Our target is subunit C of NADH-quinone oxidoreductase, from Actinomycetota. The site combines strands and loops bearing exposed leucines with a helical patch built around a tryptophan and acidic side chains.

Here is the target: MSDVSAQIELASPGAVVAEFQHVGELTVEVEKERIVEACRALRDGPSQYVLLSDVTCADFPEEPGRFRLAYQLTSLATGARVRLRAWAGALDPQIESVTSVWPGANWMEREVYDQFGVHFNGHPDLCRILNPLDWEGHPLRRDYPIGGEEVQFSDAV

And here is our starting design, a 66-residue minibinder with two helices: MSLFDRIIQEYLEDSAKSEERMVHRFIKNRKKEKFSEEELQELREQFRKDFGEYNEKLVKELYEAR

Computed backbone of the complex, before any changes:
């Protein structure tokens, strides 16, 4: 188990679902209900993951959790990079906002909400940023049918 | 260059990519109309202002605390 997974498990036992290595980058998948605890553990822990550079989403309609969130983190102490992943759920996609941990998540969570319809609970101003407020649907979902607009899928690495 | 400086610069580069992704998606999701170059520049400046203010404050605090 990586040091990242160990730090998360210490703060939130049972939070880590899996970990992966790809091209030298560590990815740690966490239960969505534990995302804020995991994020706080990494921010406040010895590695000081205070730098959140991206929040992204990808739509996998055949997966039970469907919408996979990814959080790109960098350690101020070491420069190490880690990606956190969590599945938001298919029927009522939602996850706690991490704006309480990194205020900079604000705009990126609004983008995900606008494009995918994932609700970020506790977000201070969760409204659409890229589409008009009265826009129907979520354009980056794989099953977005309206207006003949092509759906573009955002892949997490 | 110090490790600290390198870490901050890489973060700022990554944060700028998030900003560019949002603008790019806005262009591709333009179902109803074409935006003028001026309107797109205003949107980019709004995103840059919001990200820039947060990042500038964060970076300033991190250098003061080192």
């Amino acid at each position: 188990m990586s040091d990242v997974s160990a730090q998360i498990e210490l703060a939130s036992p049972g939070a880590v679902v899996a970990e992966f290595q790809h091209v030298g980058e560590l990815t740690v998948e966490v239960e969505k209900e534990r995302i804020v605890e995991a994020c706080r553990a990494l921010r406040d822990g010895p590695s000081q993951y205070v730098l959140l550079s991206d929040v992204t989403c990808a739509d996998f309609p055949e997966e039970p959790g469907r919408f996979r969130l990814a959080y790109q983190l960098t350690s101020l102490a070491t420069g190490a990079r880690v990606r956190l992943r969590a599945w938001a759920g298919a029927l009522d996609p939602q996850i706690e906002s991490v704006t309480s941990v990194w205020p900079g998540a604000n705009w990126m969570e609004r983008e995900v909400y606008d494009q995918f319809g994932v609700h970020f609970n506790g977000h201070p101003d969760l409204c659409r940023i890229l589409n008009p407020l009265d826009w129907e649907g979520h354009p980056l979902r794989r099953d977005y049918p309206i207006g003949g607009e092509e759906v573009q899928f955002s892949d997490a690495v | 260059m110090s490790l600290f400086d390198r870490i901050i610069q890489e973060y700022l580069e990554d944060s700028a990519k998030s900003e560019e992704r949002m603008v790019h998606r806005f262009i591709k999701n333009r179902k109803k109309e074409k935006f003028s170059e001026e309107e797109l520049q205003e949107l980019r400046e709004q995103f840059r202002k919001d990200f820039g203010e947060y990042n500038e404050k964060l970076v300033k605090e991190l250098y003061e605390a080192r």

The binder's first helix runs from target Leu76, past Ser53 and Asp54, to Glu111 and Gln115, while its second covers target Trp107. All the structures and binding changes you'll meet come from a computational model's assessment of each interface, and none is measured. Each mutant is built on the best design so far, which I'll call the current lead.

## Mutant 1

Taken together, p.Asp14Pro, p.Met22Val and p.Arg25His are predicted to disfavor binding heavily. In the starting design, binder Asp14 and Arg25 form salt bridges with target Arg81 and Glu111, respectively. The mutant cannot be placed reliably, but removing both charges and putting proline inside a helix are plausible causes.

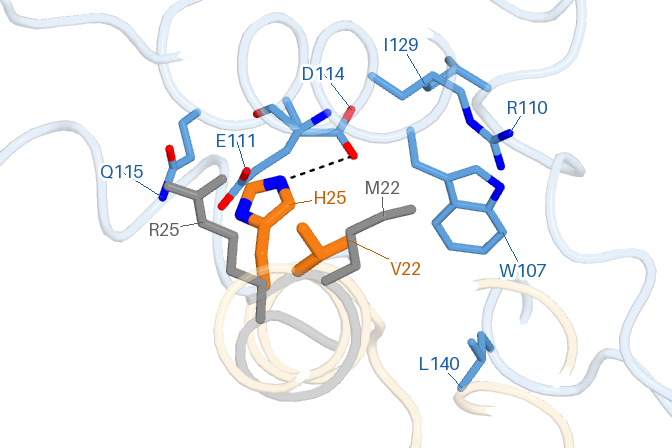
Here are p.Arg25His and p.Met22Val near target Trp107, Glu111 and Leu140, with old side chains gray, new ones orange and target residues blue. Each close-up shows one of several predicted models, with close polar atoms joined by dashes; the description keeps to bonds found in a majority of the models.

## Mutant 2

Between the current lead and the mutant with p.Phe4Met, p.Tyr11Phe and p.Leu62Phe, the better predicted binder is the lead. Binder Phe11 adds target Leu52, and Phe62 adds target Leu51, but Met4 only grazes target Leu76, where the old ring rested. That loss may outweigh the extra contacts.

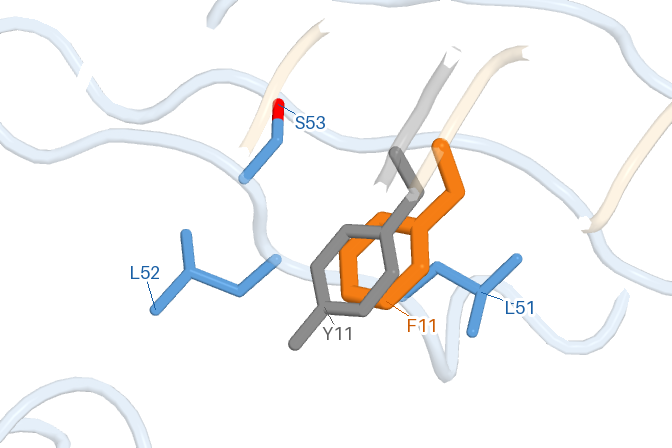
We see p.Tyr11Phe beside target Leu51, Leu52 and Ser53.

## Mutant 3

Introducing p.Lys28Gln and p.Phe47Gln leaves predicted affinity about the same, so the lead stays. Binder Lys28 hardly reached the target anyway. Position 47 gives up its packing against target Trp107, Ile129 and Leu130, and the binder shifts, apparently able to manage without that ring.

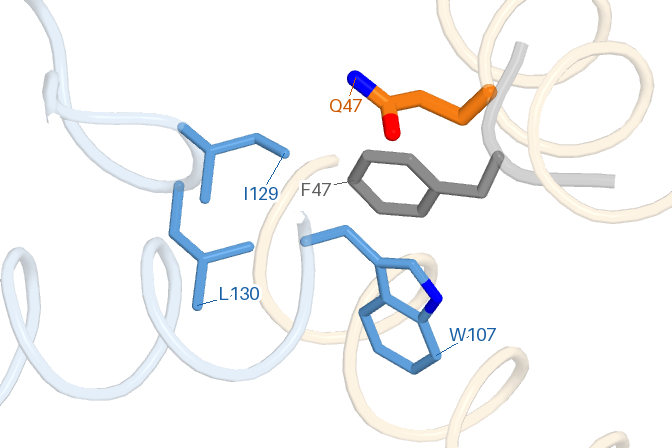
This is p.Phe47Gln with target Trp107, Ile129 and Leu130.

## Mutant 4

Here's my read on the prediction for p.Asn29Leu with p.Leu58Asp: probably a large loss in affinity. No dependable bound structure emerges. Leucine cannot make binder Asn29's hydrogen bond to target Gln115, and Asp58 would put a charge near the nonpolar target Leu51. Either could be costly.

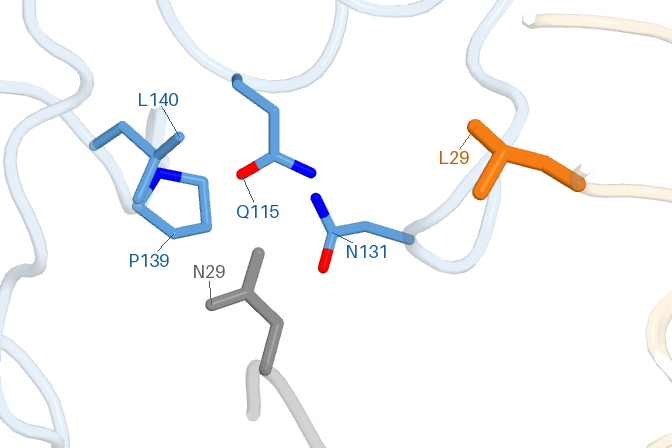
With the mutant overlaid on the lead's pose, p.Asn29Leu appears near target Gln115 and Leu140.

## Mutant 5

For p.Tyr11Val with p.Arg21His, the computed affinity points sharply down. In the lead, Tyr11 lies against target Leu51 and Ser53, and Arg21 bridges target Asp54 and Glu111. The mutant's placement is uncertain, but valine offers less surface, and a short, mostly neutral histidine is unlikely to satisfy both acids.

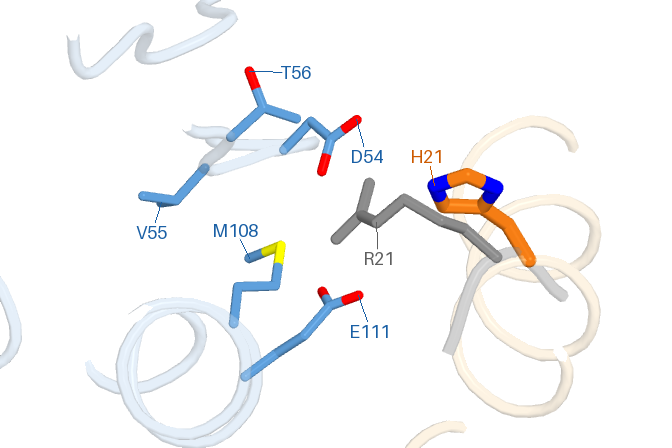
Target Asp54 and Glu111 are drawn with p.Arg21His, the mutant superimposed on the lead's pose.

## Mutant 6

Relative to the current lead, p.Lys31Leu and p.Leu62Trp make the modelled interaction much weaker. Binder position 31 has no lasting target contact either way. Trp62 meets target Val50 and Leu76 just as leucine did, yet the binder moves, suggesting that the bulky indole fits awkwardly.

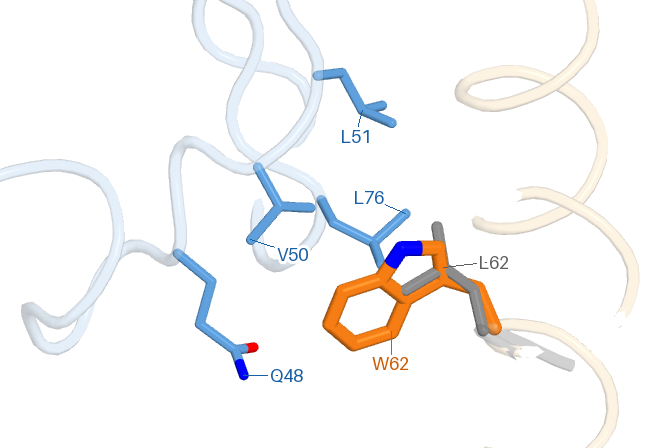
Here p.Leu62Trp is shown with target Val50, Leu51 and Leu76.

## Mutant 7

As a pair, p.Leu3Met and p.Ile7Val appear roughly neutral for predicted binding, and we keep the lead. Binder Val7 retains target Leu76 and Gly79 but lets go of Thr78, which the longer Met3 now leans on. One contact may simply replace the other.

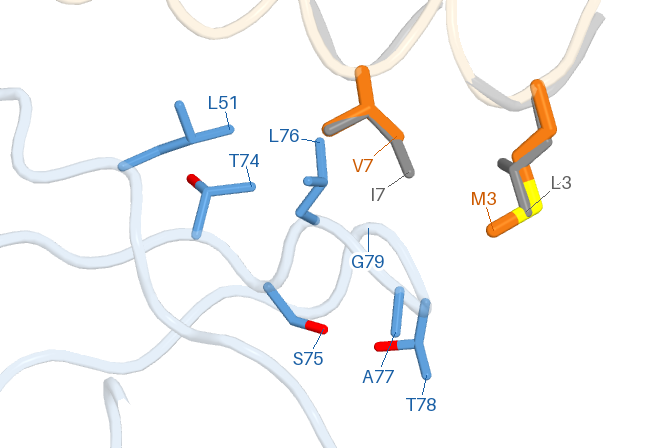
We see p.Ile7Val and p.Leu3Met along target Leu76, Thr78 and Gly79.

## Mutant 8

Set the mutant with p.Phe26Lys and p.Asp50Tyr against the current lead, and the lead is predicted to bind far better. Its Phe26 contacts target Leu130, and its Asp50 hydrogen-bonds to target Trp107. Without a trustworthy mutant structure, I can only infer that new charge or new bulk upsets these contacts.

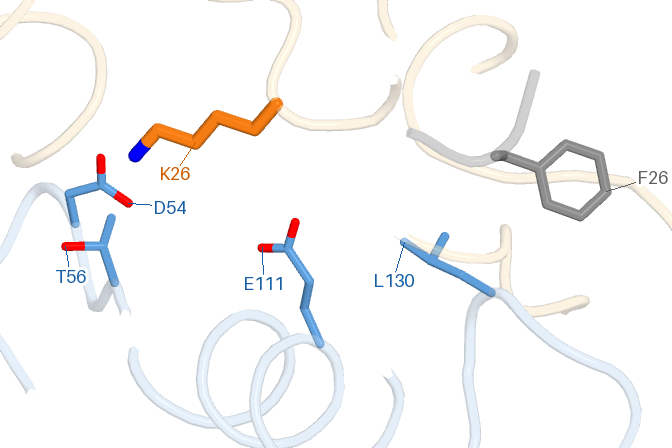
This overlay on the lead's pose shows p.Phe26Lys with target Glu111 and Leu130.

## Mutant 9

Putting p.Lys28His and p.Phe51Glu into the binder leaves its expected affinity essentially unchanged, and neither is kept. His28 makes no consistent contact, while Glu51 still lies against target Trp107. As the binder shifts, its Gln46 reaches that tryptophan and its Phe47 loses target Ile129, perhaps an even trade.

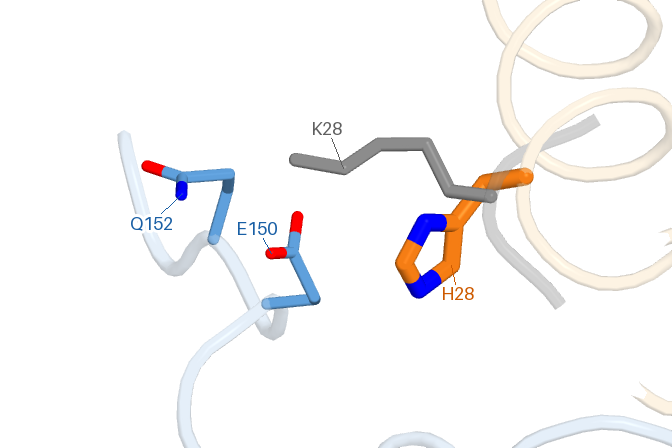
This is p.Lys28His with target Glu150 and Gln152.

## Mutant 10

My reading of the model for p.Tyr11Phe with p.Lys34Gly is a probable gain in affinity, and this becomes the current lead. Binder Phe11 adds target Leu52, while Gly34, in the loop, just brushes target Arg141.

The binder also resettles. Its Asn29 and Arg30 engage target Asp114, and its Phe35 meets target His138. In exchange, Arg21 loses its salt bridge to target Glu111, and packing against target Leu130 and Leu140 is lost. Glycine's flexibility may permit the move, since Phe11 came with no such shift in mutant 2, but neither substitution is tested alone.

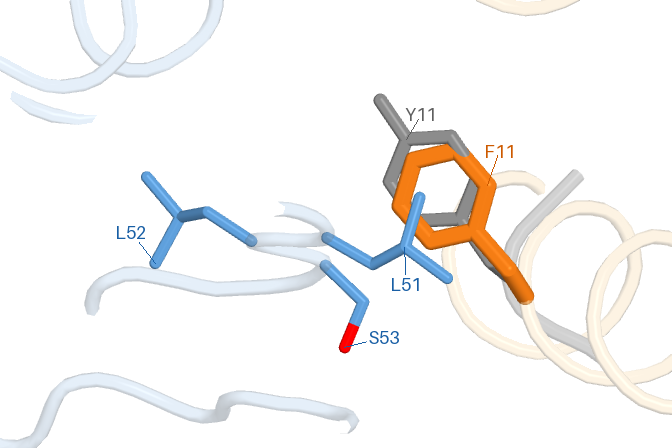
Target Leu51, Leu52 and Ser53 are drawn around p.Tyr11Phe.

## Mutant 11

With p.Ile7Trp and p.Ser18Thr, the predicted affinity goes down. Binder Trp7 spreads across the target from Leu76 to Gly79, and Thr18 keeps the hydrogen bonds to target Ser53 and Asp54. Arg21 even regains target Glu111, though Phe35 leaves target His138. These contacts don't readily explain the decline.

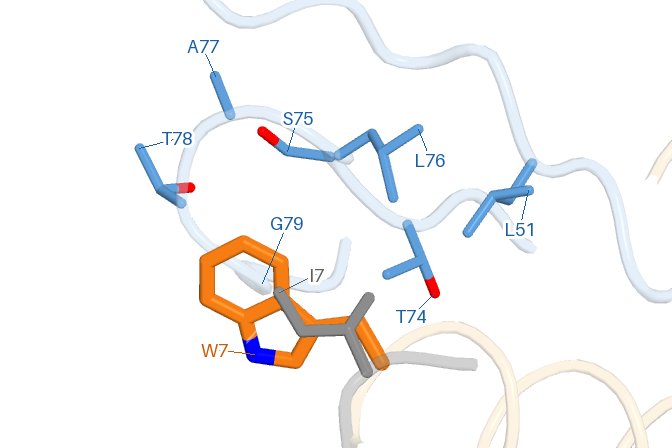
Here is p.Ile7Trp beside target Leu76, Ala77, Thr78 and Gly79.

## Mutant 12

Compared with the current lead, p.Phe11Ile, p.Met22Lys and p.Asn29Tyr make the computed interaction far weaker. The model settles on no convincing arrangement. Possible causes are losing the ring against target Leu51 and Leu52, bringing a charge beside target Met108, and giving up binder Asn29's hydrogen bond to target Asp114.

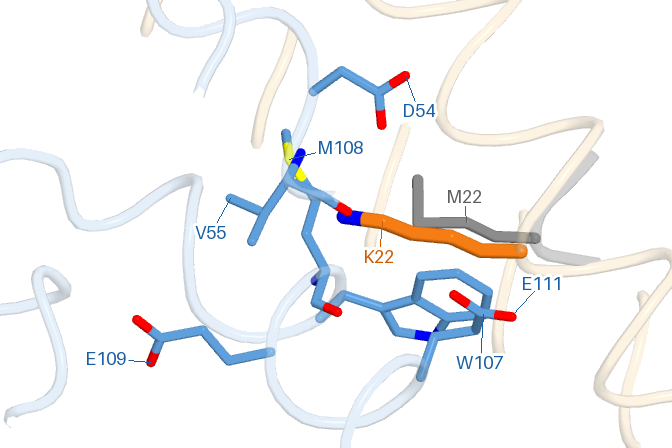
Laid onto the lead's pose, the mutant shows p.Met22Lys near target Met108 and Glu111.

## Mutant 13

Together, p.Asp14Thr and p.Glu33Ser appear to disfavor binding in the model. Binder Thr14 touches target Ser53 but cannot replace the salt bridge to target Arg81. Position 33 has no stable contact before or after, so I suspect that missing bridge, although contacts with target Asp114 and Trp135 also disappear.

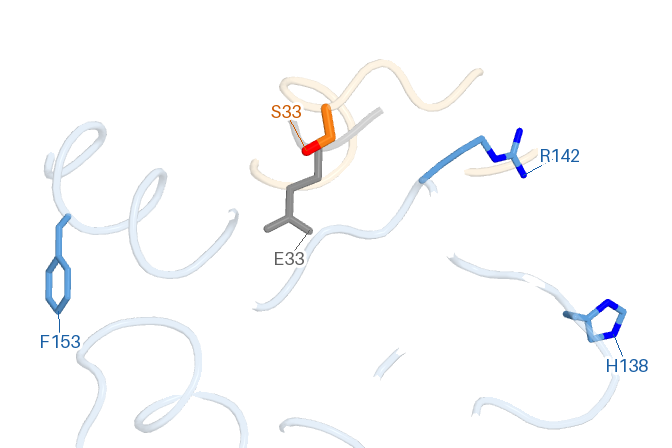
We see p.Glu33Ser with target His138, Arg142 and Phe153.

## Mutant 14

Of the current lead and the mutant carrying p.Met22Val and p.Arg25Asn, the better predicted binder is the mutant, so both substitutions go forward. Binder Val22 keeps methionine's contacts with target Met108 and Glu111, and Asn25 hydrogen-bonds to that glutamate in place of a salt bridge.

Binder Arg21 now recovers its own bridge to target Glu111 and bonds to the backbone of target Val55. Smaller neighbors may give it room. Notice that Val22 was also in mutant 1, so a poor combination needn't rule out each member.

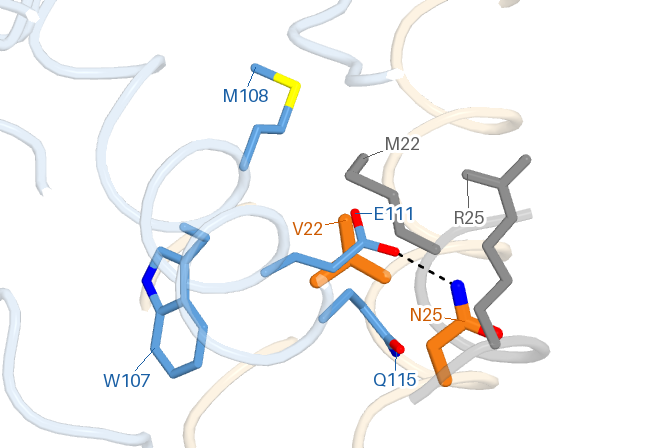
Here p.Met22Val and p.Arg25Asn appear with target Met108, Glu111 and Gln115.

## Mutant 15

Introducing p.Phe11Val and p.Phe35Trp lowers the predicted affinity. Binder Val11 keeps target Leu51 and picks up Thr74, but no longer reaches Leu52 or Ser53. Loop position 35 only skims the target with either ring, making the shortened side chain at 11 the likelier cause.

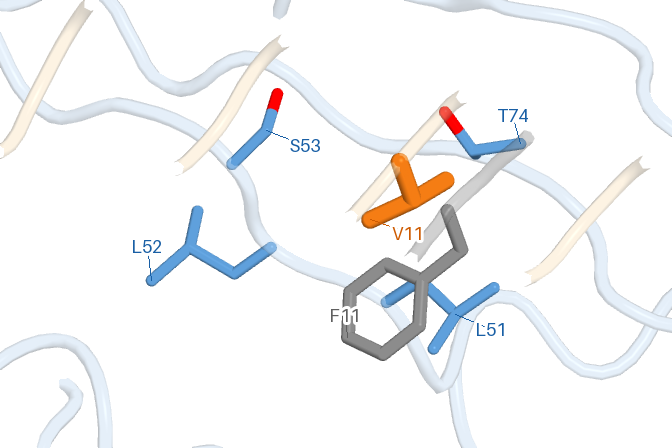
This is p.Phe11Val among target Leu51, Leu52, Ser53 and Thr74.

## Mutant 16

My read on p.Ile7Phe with p.Ser18Gln, going by the prediction, is probably a steep loss in affinity. Binder Phe7 keeps target Gly79 but loses Leu76. Gln18 rests against target Asp54 without serine's hydrogen bonds to that acid and the target's Ser53 backbone. Glutamine may be too long for that geometry.

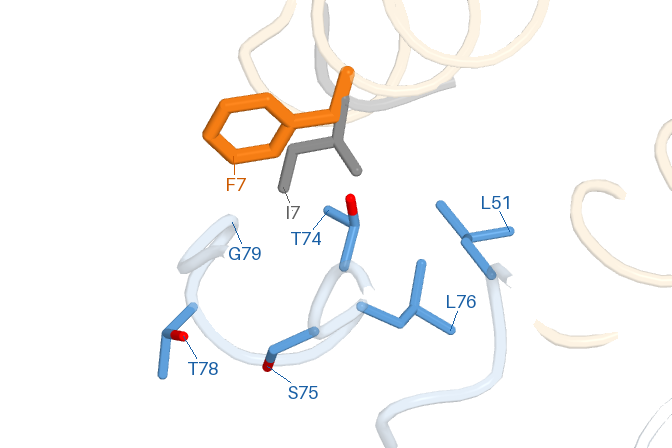
Target Leu76, Thr78 and Gly79 are shown with p.Ile7Phe.

## Mutant 17

For p.Val22Met with p.Leu58Ala, the computed verdict on affinity is a drop. Binder Met22 touches the same target residues as valine, while Ala58 loses a faint contact with target Leu51. The binder shifts, and despite new contacts from its second helix, Arg21 loses its bonds to target Val55 and Glu111. That fits crowding by methionine, though Ala58 may contribute.

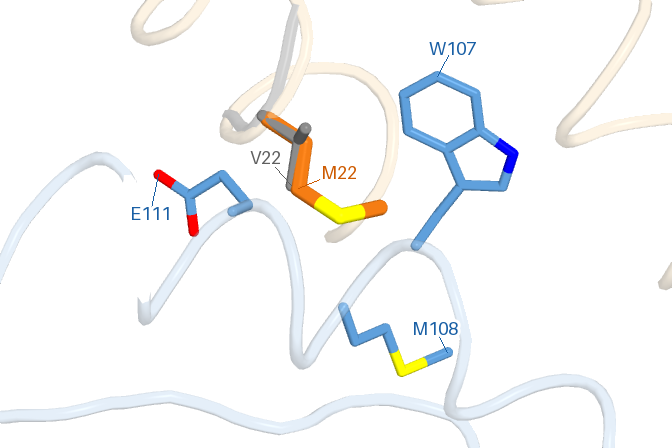
With the lead overlaid on the mutant's pose, p.Val22Met appears beside target Trp107, Met108 and Glu111.

## Mutant 18

Relative to the current lead, p.Ile7Thr, p.Phe11Trp and p.Phe47Ile make the predicted interaction stronger, and all three are kept. Binder Trp11 preserves the packing along target Leu51, Leu52 and Ser53 and adds a hydrogen bond to the Leu52 backbone, something an indole can donate and a phenyl ring cannot.

Binder Thr7 releases target Leu76, but binder Ile8 takes it up, and Ile47 still meets target Trp107. The new hydrogen bond is an attractive explanation, though we cannot separate the three substitutions.

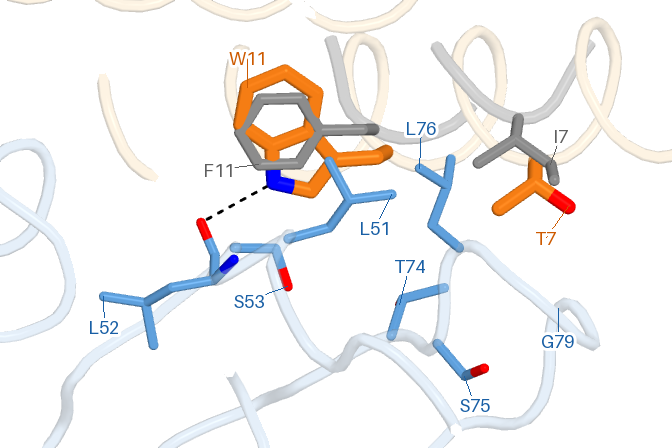
We see p.Ile7Thr and p.Phe11Trp with target Leu51, Leu52, Ser53, Leu76 and Gly79.

## Mutant 19

As a group, p.Asn25Leu, p.Asp50Trp and p.Leu58Ser are predicted to disfavor binding. Binder Leu25 gives up the hydrogen bond to target Glu111. Trp50 covers more surface, including target Pro103 and Gly104, but forfeits the hydrogen bond to target Trp107, while Ser58 loses its light touch on target Val50 and Leu51. The extra packing seems not to repay these losses.

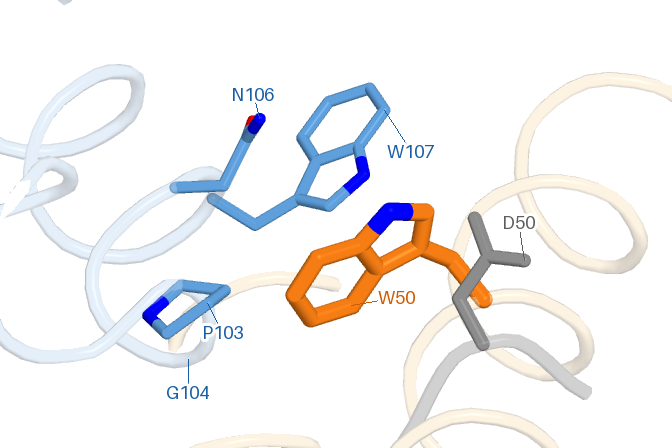
Here is p.Asp50Trp against target Pro103, Gly104, Asn106 and Trp107.

## What the predictions favor

The best design overall is mutant 18, predicted to bind far better than the start. It carries p.Ile7Thr, p.Tyr11Trp, p.Met22Val, p.Arg25Asn, p.Lys34Gly and p.Phe47Ile.

Here is its sequence: MSLFDRTIQEWLEDSAKSEERVVHNFIKNRKKEGFSEEELQELREQIRKDFGEYNEKLVKELYEAR

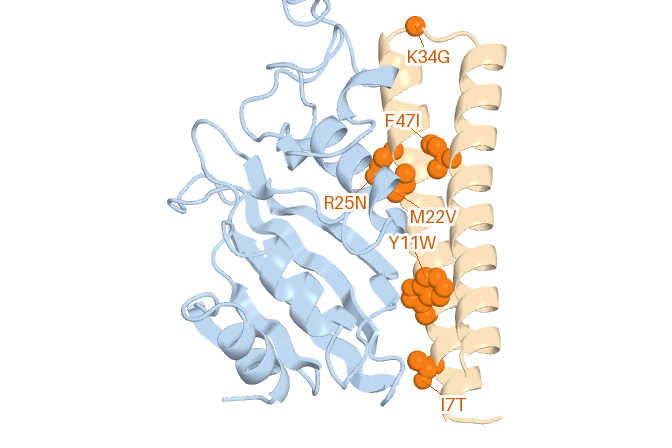
The whole complex shows the target in pale blue and the binder in pale orange, with side chains that differ from the start as orange spheres.

So what does this target want? Every mutant combines substitutions, so the preferences are inferences. Along the target's strands, the predictions favor an aromatic side chain at binder position 11, with tryptophan supplying both packing and a bond to the backbone. They also favor aspartate at 14, facing target Arg81, and a small serine at 18, bonding to target Ser53 and Asp54.

At the acidic patch, they favor binder Arg21 spanning target Asp54 and Glu111, supported by a compact valine at 22 and a neutral, hydrogen-bonding asparagine at 25. Binder Asn29 and Arg30 engage target Asp114, perhaps helped by glycine in the loop.

Nonpolar packing completes the interface. Binder Phe4, Ile8 and Leu62 gather around target Leu76. Binder Phe26, Leu43, Ile47 and Phe51 surround target Trp107, whose hydrogen bond goes to binder Asp50. Binder positions 7, 47 and 51 tolerate some variety.

The predictions argue against valine or isoleucine at binder position 11, anything larger than serine at 18, and aromatic rings at 7, 50 or 62. Every mutant replacing binder Asp14, Arg21, Asn29 or Leu58 also falls behind. On this surface, they favor keeping well-placed hydrogen bonds and salt bridges over adding bulk simply to touch more of the target.